# Varying a nanobody against a Dictyostelium PH domain protein

The target was the PH domain-containing protein DDB_G0287875 from Dictyostelium discoideum, and the binder was a 119-residue nanobody.

Target sequence: SKGKSGWLLRKRPGRYDKLYSVSKADKYLRLYENEDTDNDPLYELSLENSIIELKQDLHLQLTLGNSERYIFTHESESEIVSWAQELQATMN

Starting nanobody: AVQLQASGGGFVQPGGSLRLSCAASGFNFSSYQMGWFRQAPGKEREFVSSIDNGGRDIDYADSVKGRFTISRDNSKNTVYLQMNSLRAEDTATYYCARYEWRDSAFDIWGQGTQVTVSS

Computed backbone of the complex, before any changes:
């Protein structure tokens, strides 16, 4: 995979949090408060043994190997589709 | 059966502490964000706190910030609420609930546990 960076919306009760998201060849999805990736990420999510599902309502469901589930979306349909493709490619 | 079992309530003096537990069964606990709510007699149920799957993203109602701490142990299928510096206005039945993102709502509720703060 070539990696991907950009904003994603993370679903929380009653809101979405905007997180700057970075995927690289090391098979981690890192979620940052802002674009300053020199800071520690808020989340470091291992993609090994994870399942990526793009649901019909254009929400990306990521289920990690430890069964934790994270839900993302984006204002742009093409962008969330691109994220699904990138994360799936990273896991292959 | 999907169940949430809350416990740990009781009678306590103002300034005291209690720790509530909510044991989950019948579903994959670590896949769900969880919350605590409370309801005093004659009042609407109100949000207290929520916690995400990994225990890292936490919200509190303004009225409990600095006094209450939510946590979870996914290996024990349990969410907790440590309540410190309790006040009379904290008196309520406390409920834990499971968040279902597809419904944008808390869909499964525990039976509640009573917390009474009185001198």

The site lay mostly on strands, taking in the target's Arg10 to Arg15, Tyr43, Lys55, His59, Gln61 and Asn66 to Ile71. The nanobody met it with all three binding loops, CDR1 to CDR3. Numbering is sequential along each chain and follows no antibody scheme. Every complex was modeled and every outcome predicted from those models, with nothing measured.

## 1. N28S

With N28S, the modeled complex seemed more loosely bound. Asn28 in CDR1 had only grazed the target's Ser67, and the serine variant could not be placed reliably. So faint a contact did not explain the loss, and the start remained the running best.

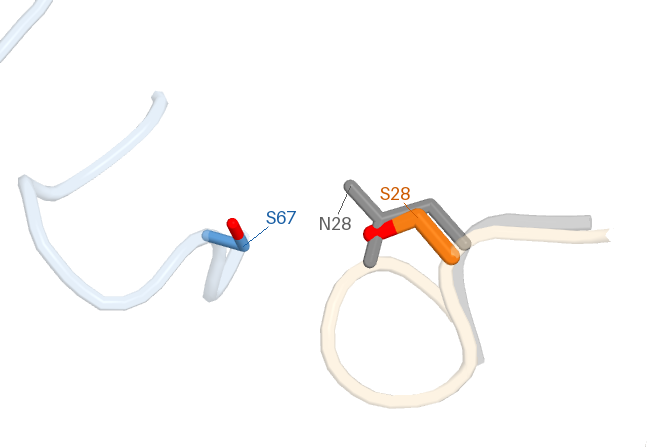
N28S beside target Ser67, with the old side chain gray, the new one orange and the target's residues blue. Only one of the repeated predictions is pictured each time, with dashes for its possible hydrogen bonds; the discussion ignores those that don't recur across predictions.

## 2. S50E

The predicted outcome of S50E for engagement of the target was a loss. Ser50 in CDR2 had just reached the target's Arg12. Glutamate offered a complementary charge but gave no dependable pose, perhaps because its long side chain fitted poorly. Serine stayed.

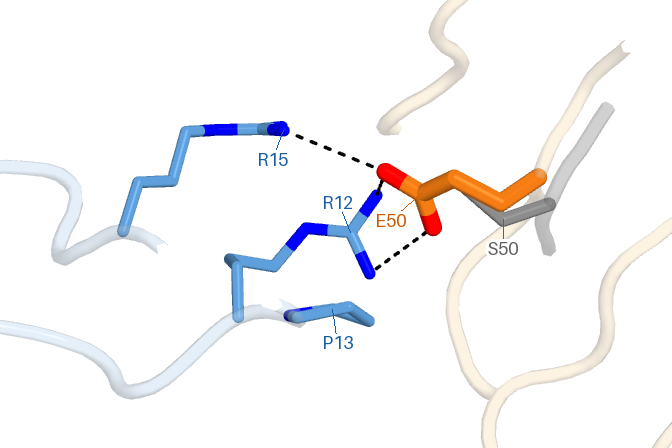
S50E with target Arg12, Pro13 and Arg15.

## 3. N28G

In simulations of the complex, the N28G variant was predicted to bind less favorably than the running best and was dropped. Glycine removed the side chain that had brushed target Ser67, and the pose became uncertain. Extra flexibility in CDR1 may have contributed.

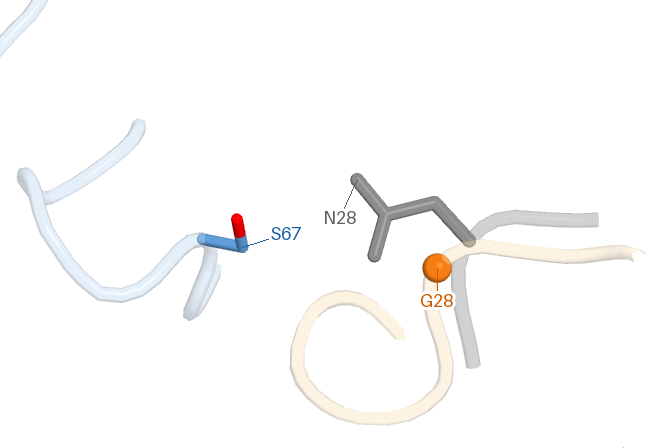
N28G beside target Ser67.

## 4. N28T

The N28T substitution enhanced predicted affinity and was carried forward. Threonine, like asparagine, only skimmed target Ser67. Nearby, binder Ser30 gained a hydrogen bond to the backbone of target Asn66, while binder Arg56 lost its bond to target Tyr70. The branched side chain may have shaped CDR1 in a way that serine and glycine could not.

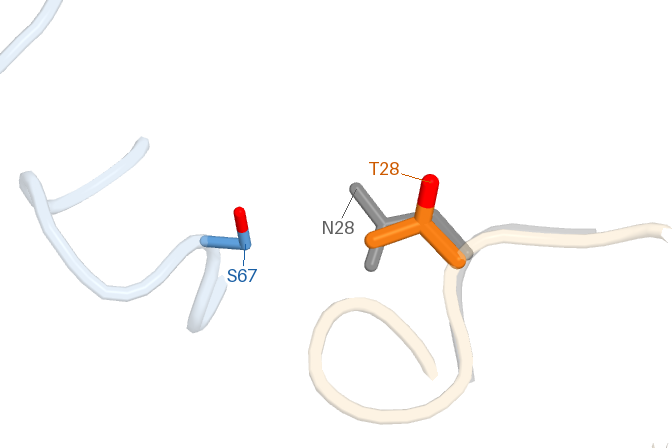
N28T beside target Ser67.

## 5. W101I

With W101I, the modeled complex seemed far more loosely bound. Trp101 in CDR3 had rested against the target's Lys55, His59 and Ile71 and hydrogen-bonded to its Gln61. Isoleucine has neither the broad ring nor its hydrogen-bond donor, which probably explains why no reliable pose emerged. Tryptophan was retained.

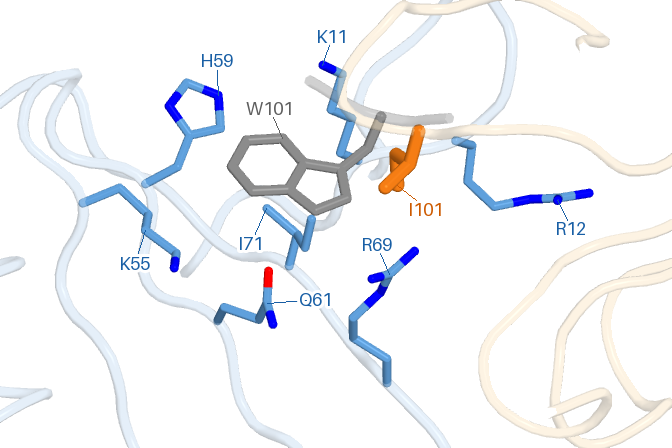
W101I with target Lys55, His59, Gln61 and Ile71 among the residues drawn.

## 6. S50L

The predicted outcome of S50L for engagement was essentially no change. Leucine nestled against target Arg12 and Pro13, where serine had made little contact. Binder Gln33 also settled against Arg12, and binder Asp57 gained bonds to target Arg10 and Tyr43. However, binder Asn53 stopped packing against target Glu68, and binder Trp101 lost its bond to target Gln61. Gains and losses apparently balanced, and Ser50 stayed.

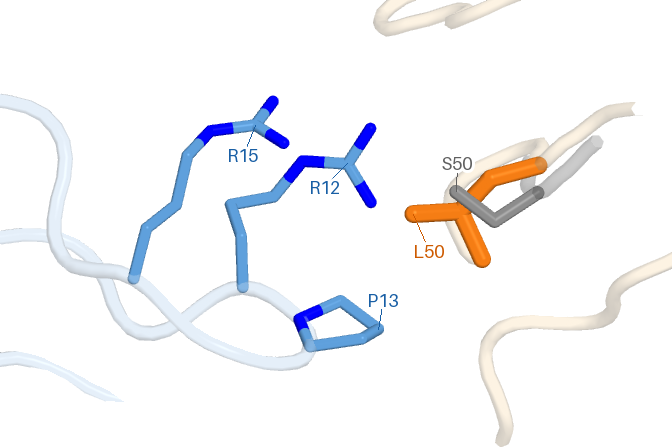
S50L with target Arg12, Pro13 and Arg15.

## 7. S50D

In simulations, the S50D variant was predicted to bind more favorably than the running best and replaced it. A marginal contact with target Arg12 became a salt bridge. Aspartate is one carbon shorter than glutamate, which suggests that reach mattered as well as charge, although glutamate had been tested before N28T was in place.

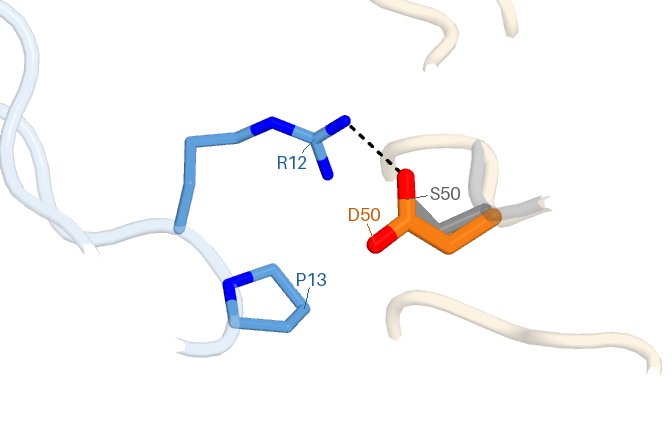
S50D with target Arg12 and Pro13.

## 8. D50Y

The D50Y substitution sharply reduced predicted affinity, so Asp50 was kept. Tyrosine removed the charge paired with target Arg12 and left the pose unresolved. Since uncharged serine and leucine had been accommodated here, the ring's bulk probably added to the cost.

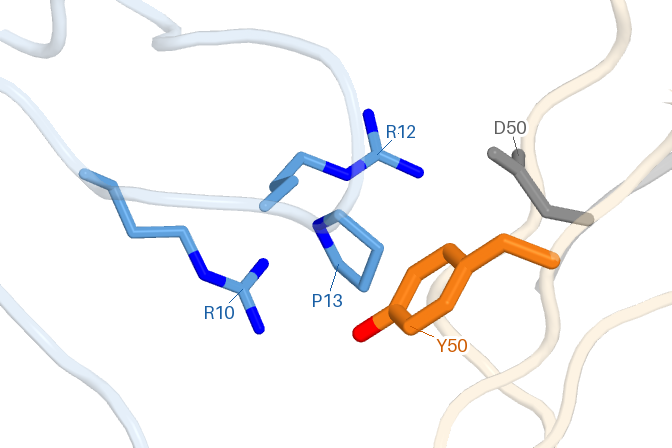
D50Y with target Arg10, Arg12 and Pro13.

## 9. Y32Q

With Y32Q, the modeled complex seemed much more loosely bound. Tyr32 in CDR1 had made only glancing contact with target Arg69, too little to explain why the variant lacked a credible pose. The ring may have supported the nanobody's own loops, and it stayed.

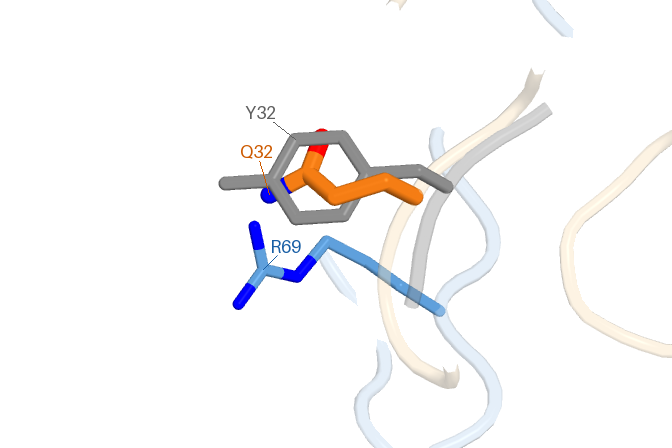
Y32Q beside target Arg69.

## 10. G54W

The predicted outcome of G54W for engagement was a large loss. Gly54 in CDR2 had lain at the fringe of target Glu68 and Tyr70. Tryptophan gave no trustworthy pose and was discarded. Plausibly, the largest side chain found no room where the smallest residue had been.

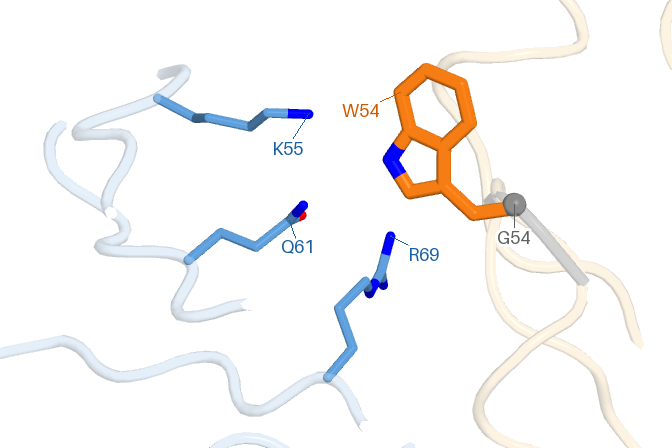
G54W with target Lys55, Gln61 and Arg69, the old binder overlaid on the new pose.

## 11. G54S

In simulations, the G54S variant was predicted to bind more favorably than the running best, and the change joined N28T and S50D. Serine kept the light contacts with target Glu68 and Tyr70 and also brushed Tyr43. A small side chain may have filled space too tight for tryptophan, though these slight contacts explain little.

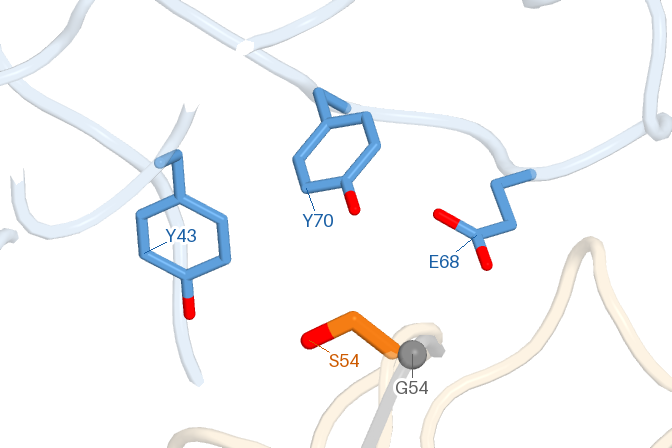
G54S with target Tyr43, Glu68 and Tyr70.

## 12. Q33Y/N53Y

The Q33Y/N53Y pair was roughly neutral for predicted affinity and was not adopted. Gln33 in CDR1 had hydrogen-bonded to the target's Lys11 backbone and Arg12, whereas Tyr33 bonded to its Arg10 and lay against its Pro13. In CDR2, Tyr53 kept asparagine's bond to the target's Arg69 backbone and extended the packing from Glu68 to Arg69 and Tyr70.

Binder Ser31 shifted its hydrogen bond from the backbone of target Ser67 to that of Asn66, binder Ser30 lost its own bond there, and binder Arg56 reached target Leu42. The design seemingly traded one set of contacts for another of similar worth.

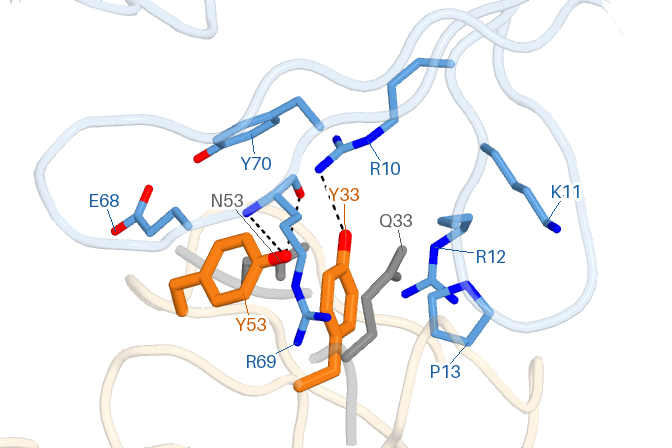
Q33Y/N53Y with target Arg10 to Pro13 and Glu68 to Tyr70.

## 13. I51Q/S104N

With I51Q/S104N, the modeled complex seemed far more loosely bound, and both changes were dropped. Ile51 in CDR2 had scarcely met target Arg12, and Ser104 in CDR3 had only grazed target Lys11. The variant had no settled pose. Losing a hydrophobic isoleucine might have disturbed the nanobody's internal packing, but neither change was tested alone.

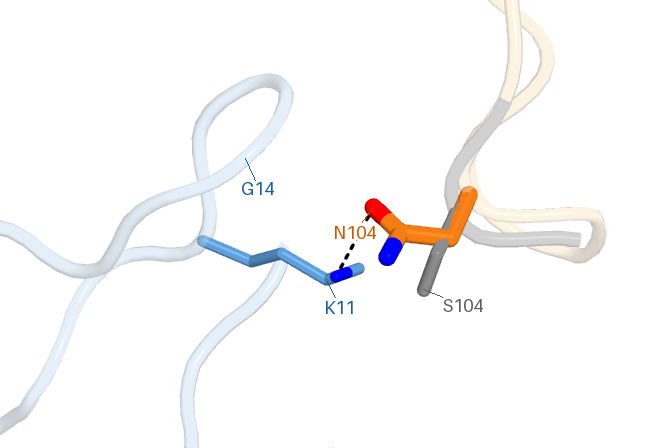
S104N with target Lys11 and Gly14.

## 14. D57N

The predicted outcome of D57N for engagement was a heavy loss. Asp57 in CDR2 had formed salt bridges with target Arg12 and Arg15, also holding Arg12 through packing and a backbone hydrogen bond. Asparagine, similar in shape but neutral, yielded no reliable pose. Attraction to the arginines apparently outweighed repulsion from the target's nearby Asp17, and Asp57 stayed.

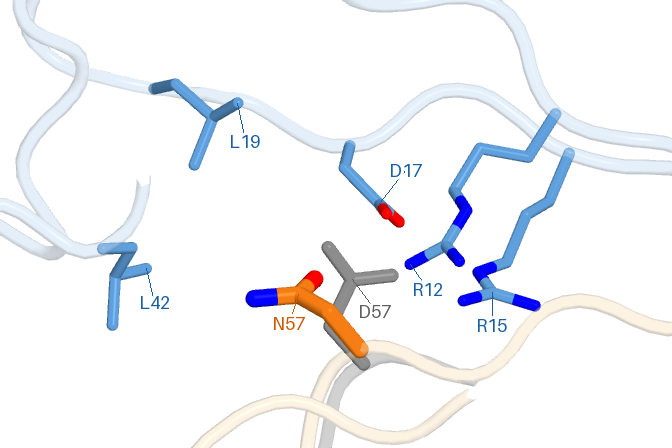
D57N with target Arg12, Arg15, Asp17, Leu19 and Leu42, the old binder overlaid on the new pose.

## 15. S31N

In simulations, the S31N variant was predicted to bind far less favorably than the running best and was set aside. Ser31 in CDR1 had hydrogen-bonded to the target's Ser67 backbone and leaned on its Arg69. Asparagine can also form hydrogen bonds, but the pose became doubtful, perhaps because the side chain was too long to sit so near the target's backbone.

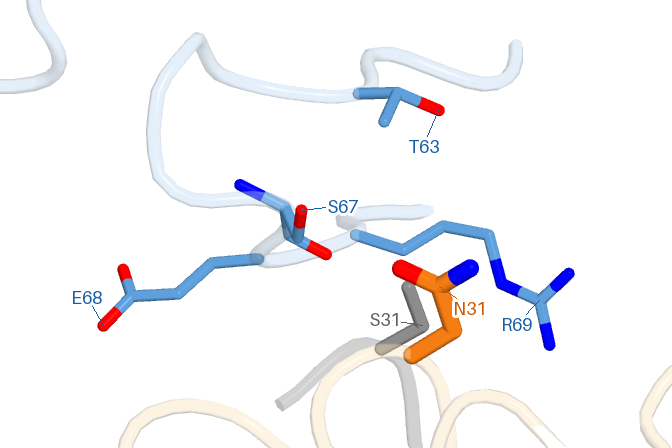
S31N with target Thr63, Ser67, Glu68 and Arg69.

## 16. T28V/S104P

The T28V/S104P pair greatly reduced predicted affinity and was rejected. Binder Thr28 and Ser104 had lightly touched target Ser67 and Lys11, respectively, and the variant could not be positioned with confidence. Valine removes a hydroxyl and proline restricts the backbone, so either or both could have altered a loop's shape.

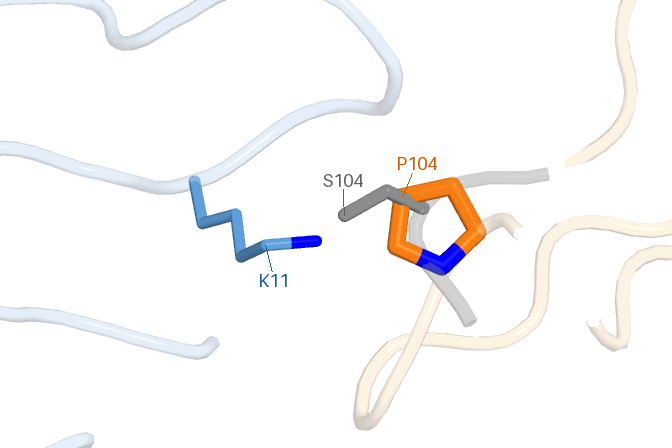
S104P beside target Lys11.

## 17. N53D/S104D

With N53D/S104D, the modeled complex seemed far more tightly bound, and both changes were kept. Binder Asp53 preserved asparagine's packing against target Glu68 and its bond to the Arg69 backbone. Where serine had hardly reached target Lys11, binder Asp104 packed against it, formed a salt bridge with it and hydrogen-bonded to the target's Gly14 backbone.

Elsewhere, binder Ser31 gained a backbone hydrogen bond to target Arg69, while binder Asp57 lost its salt bridge with target Arg15. The new Lys11 pairing and the added negative charge facing a basic site are both plausible reasons, but neither change can be credited separately.

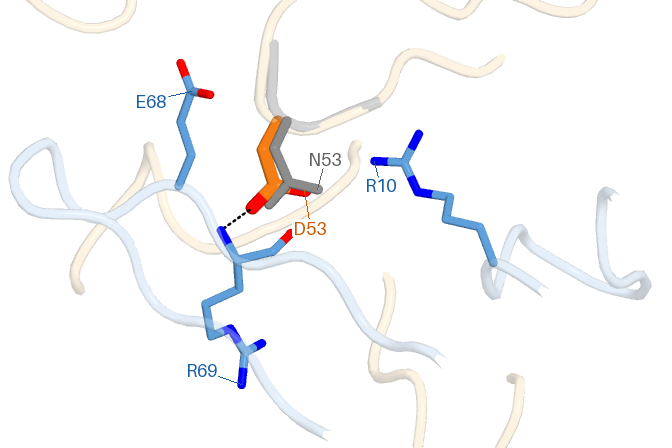
N53D with target Arg10, Glu68 and Arg69.

## What the target wants from a binder

The best design overall carried N28T/S50D/N53D/G54S/S104D and was predicted to bind far better than the start, with a confidently modeled interface.

Final nanobody: AVQLQASGGGFVQPGGSLRLSCAASGFTFSSYQMGWFRQAPGKEREFVSDIDDSGRDIDYADSVKGRFTISRDNSKNTVYLQMNSLRAEDTATYYCARYEWRDDAFDIWGQGTQVTVSS

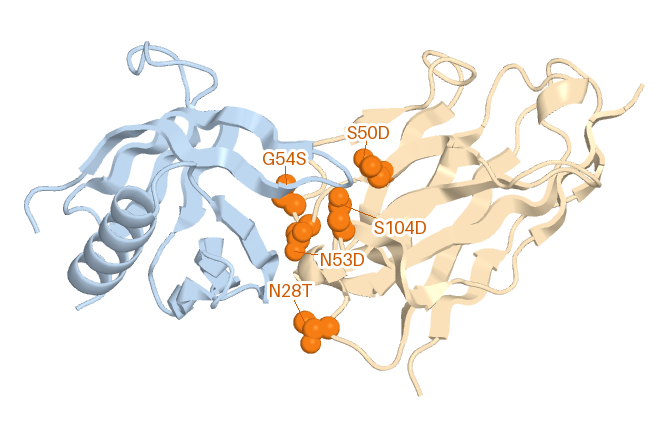
The final complex, with the target pale blue, the binder pale orange and side chains that differ from the start as orange spheres.

The predictions favor short acidic side chains facing the target's basic stretch. Binder Asp50, Asp52, Asp57, Asp59 and Asp104 together engaged target Arg10, Lys11, Arg12 and Arg15. Aromatic rings supplied packing, with binder Trp101 against target Lys55, His59 and Ile71, and binder Tyr99 and Phe106 against target Pro13. The binder's polar Ser30, Ser31, Gln33 and Asp53 bonded to the target's backbone. At the margins, the models favor threonine at binder position 28, tyrosine at 32 and serine at 54, despite their faint contacts.

On the binder, the predictions argue against neutralizing Asp57, replacing Trp101 with isoleucine, lengthening Ser31 to asparagine, shrinking position 28 to serine or glycine, or placing large rings at 50 or 54. Even a complementary charge seemed to need the appropriate reach, as aspartate and glutamate at position 50 suggested.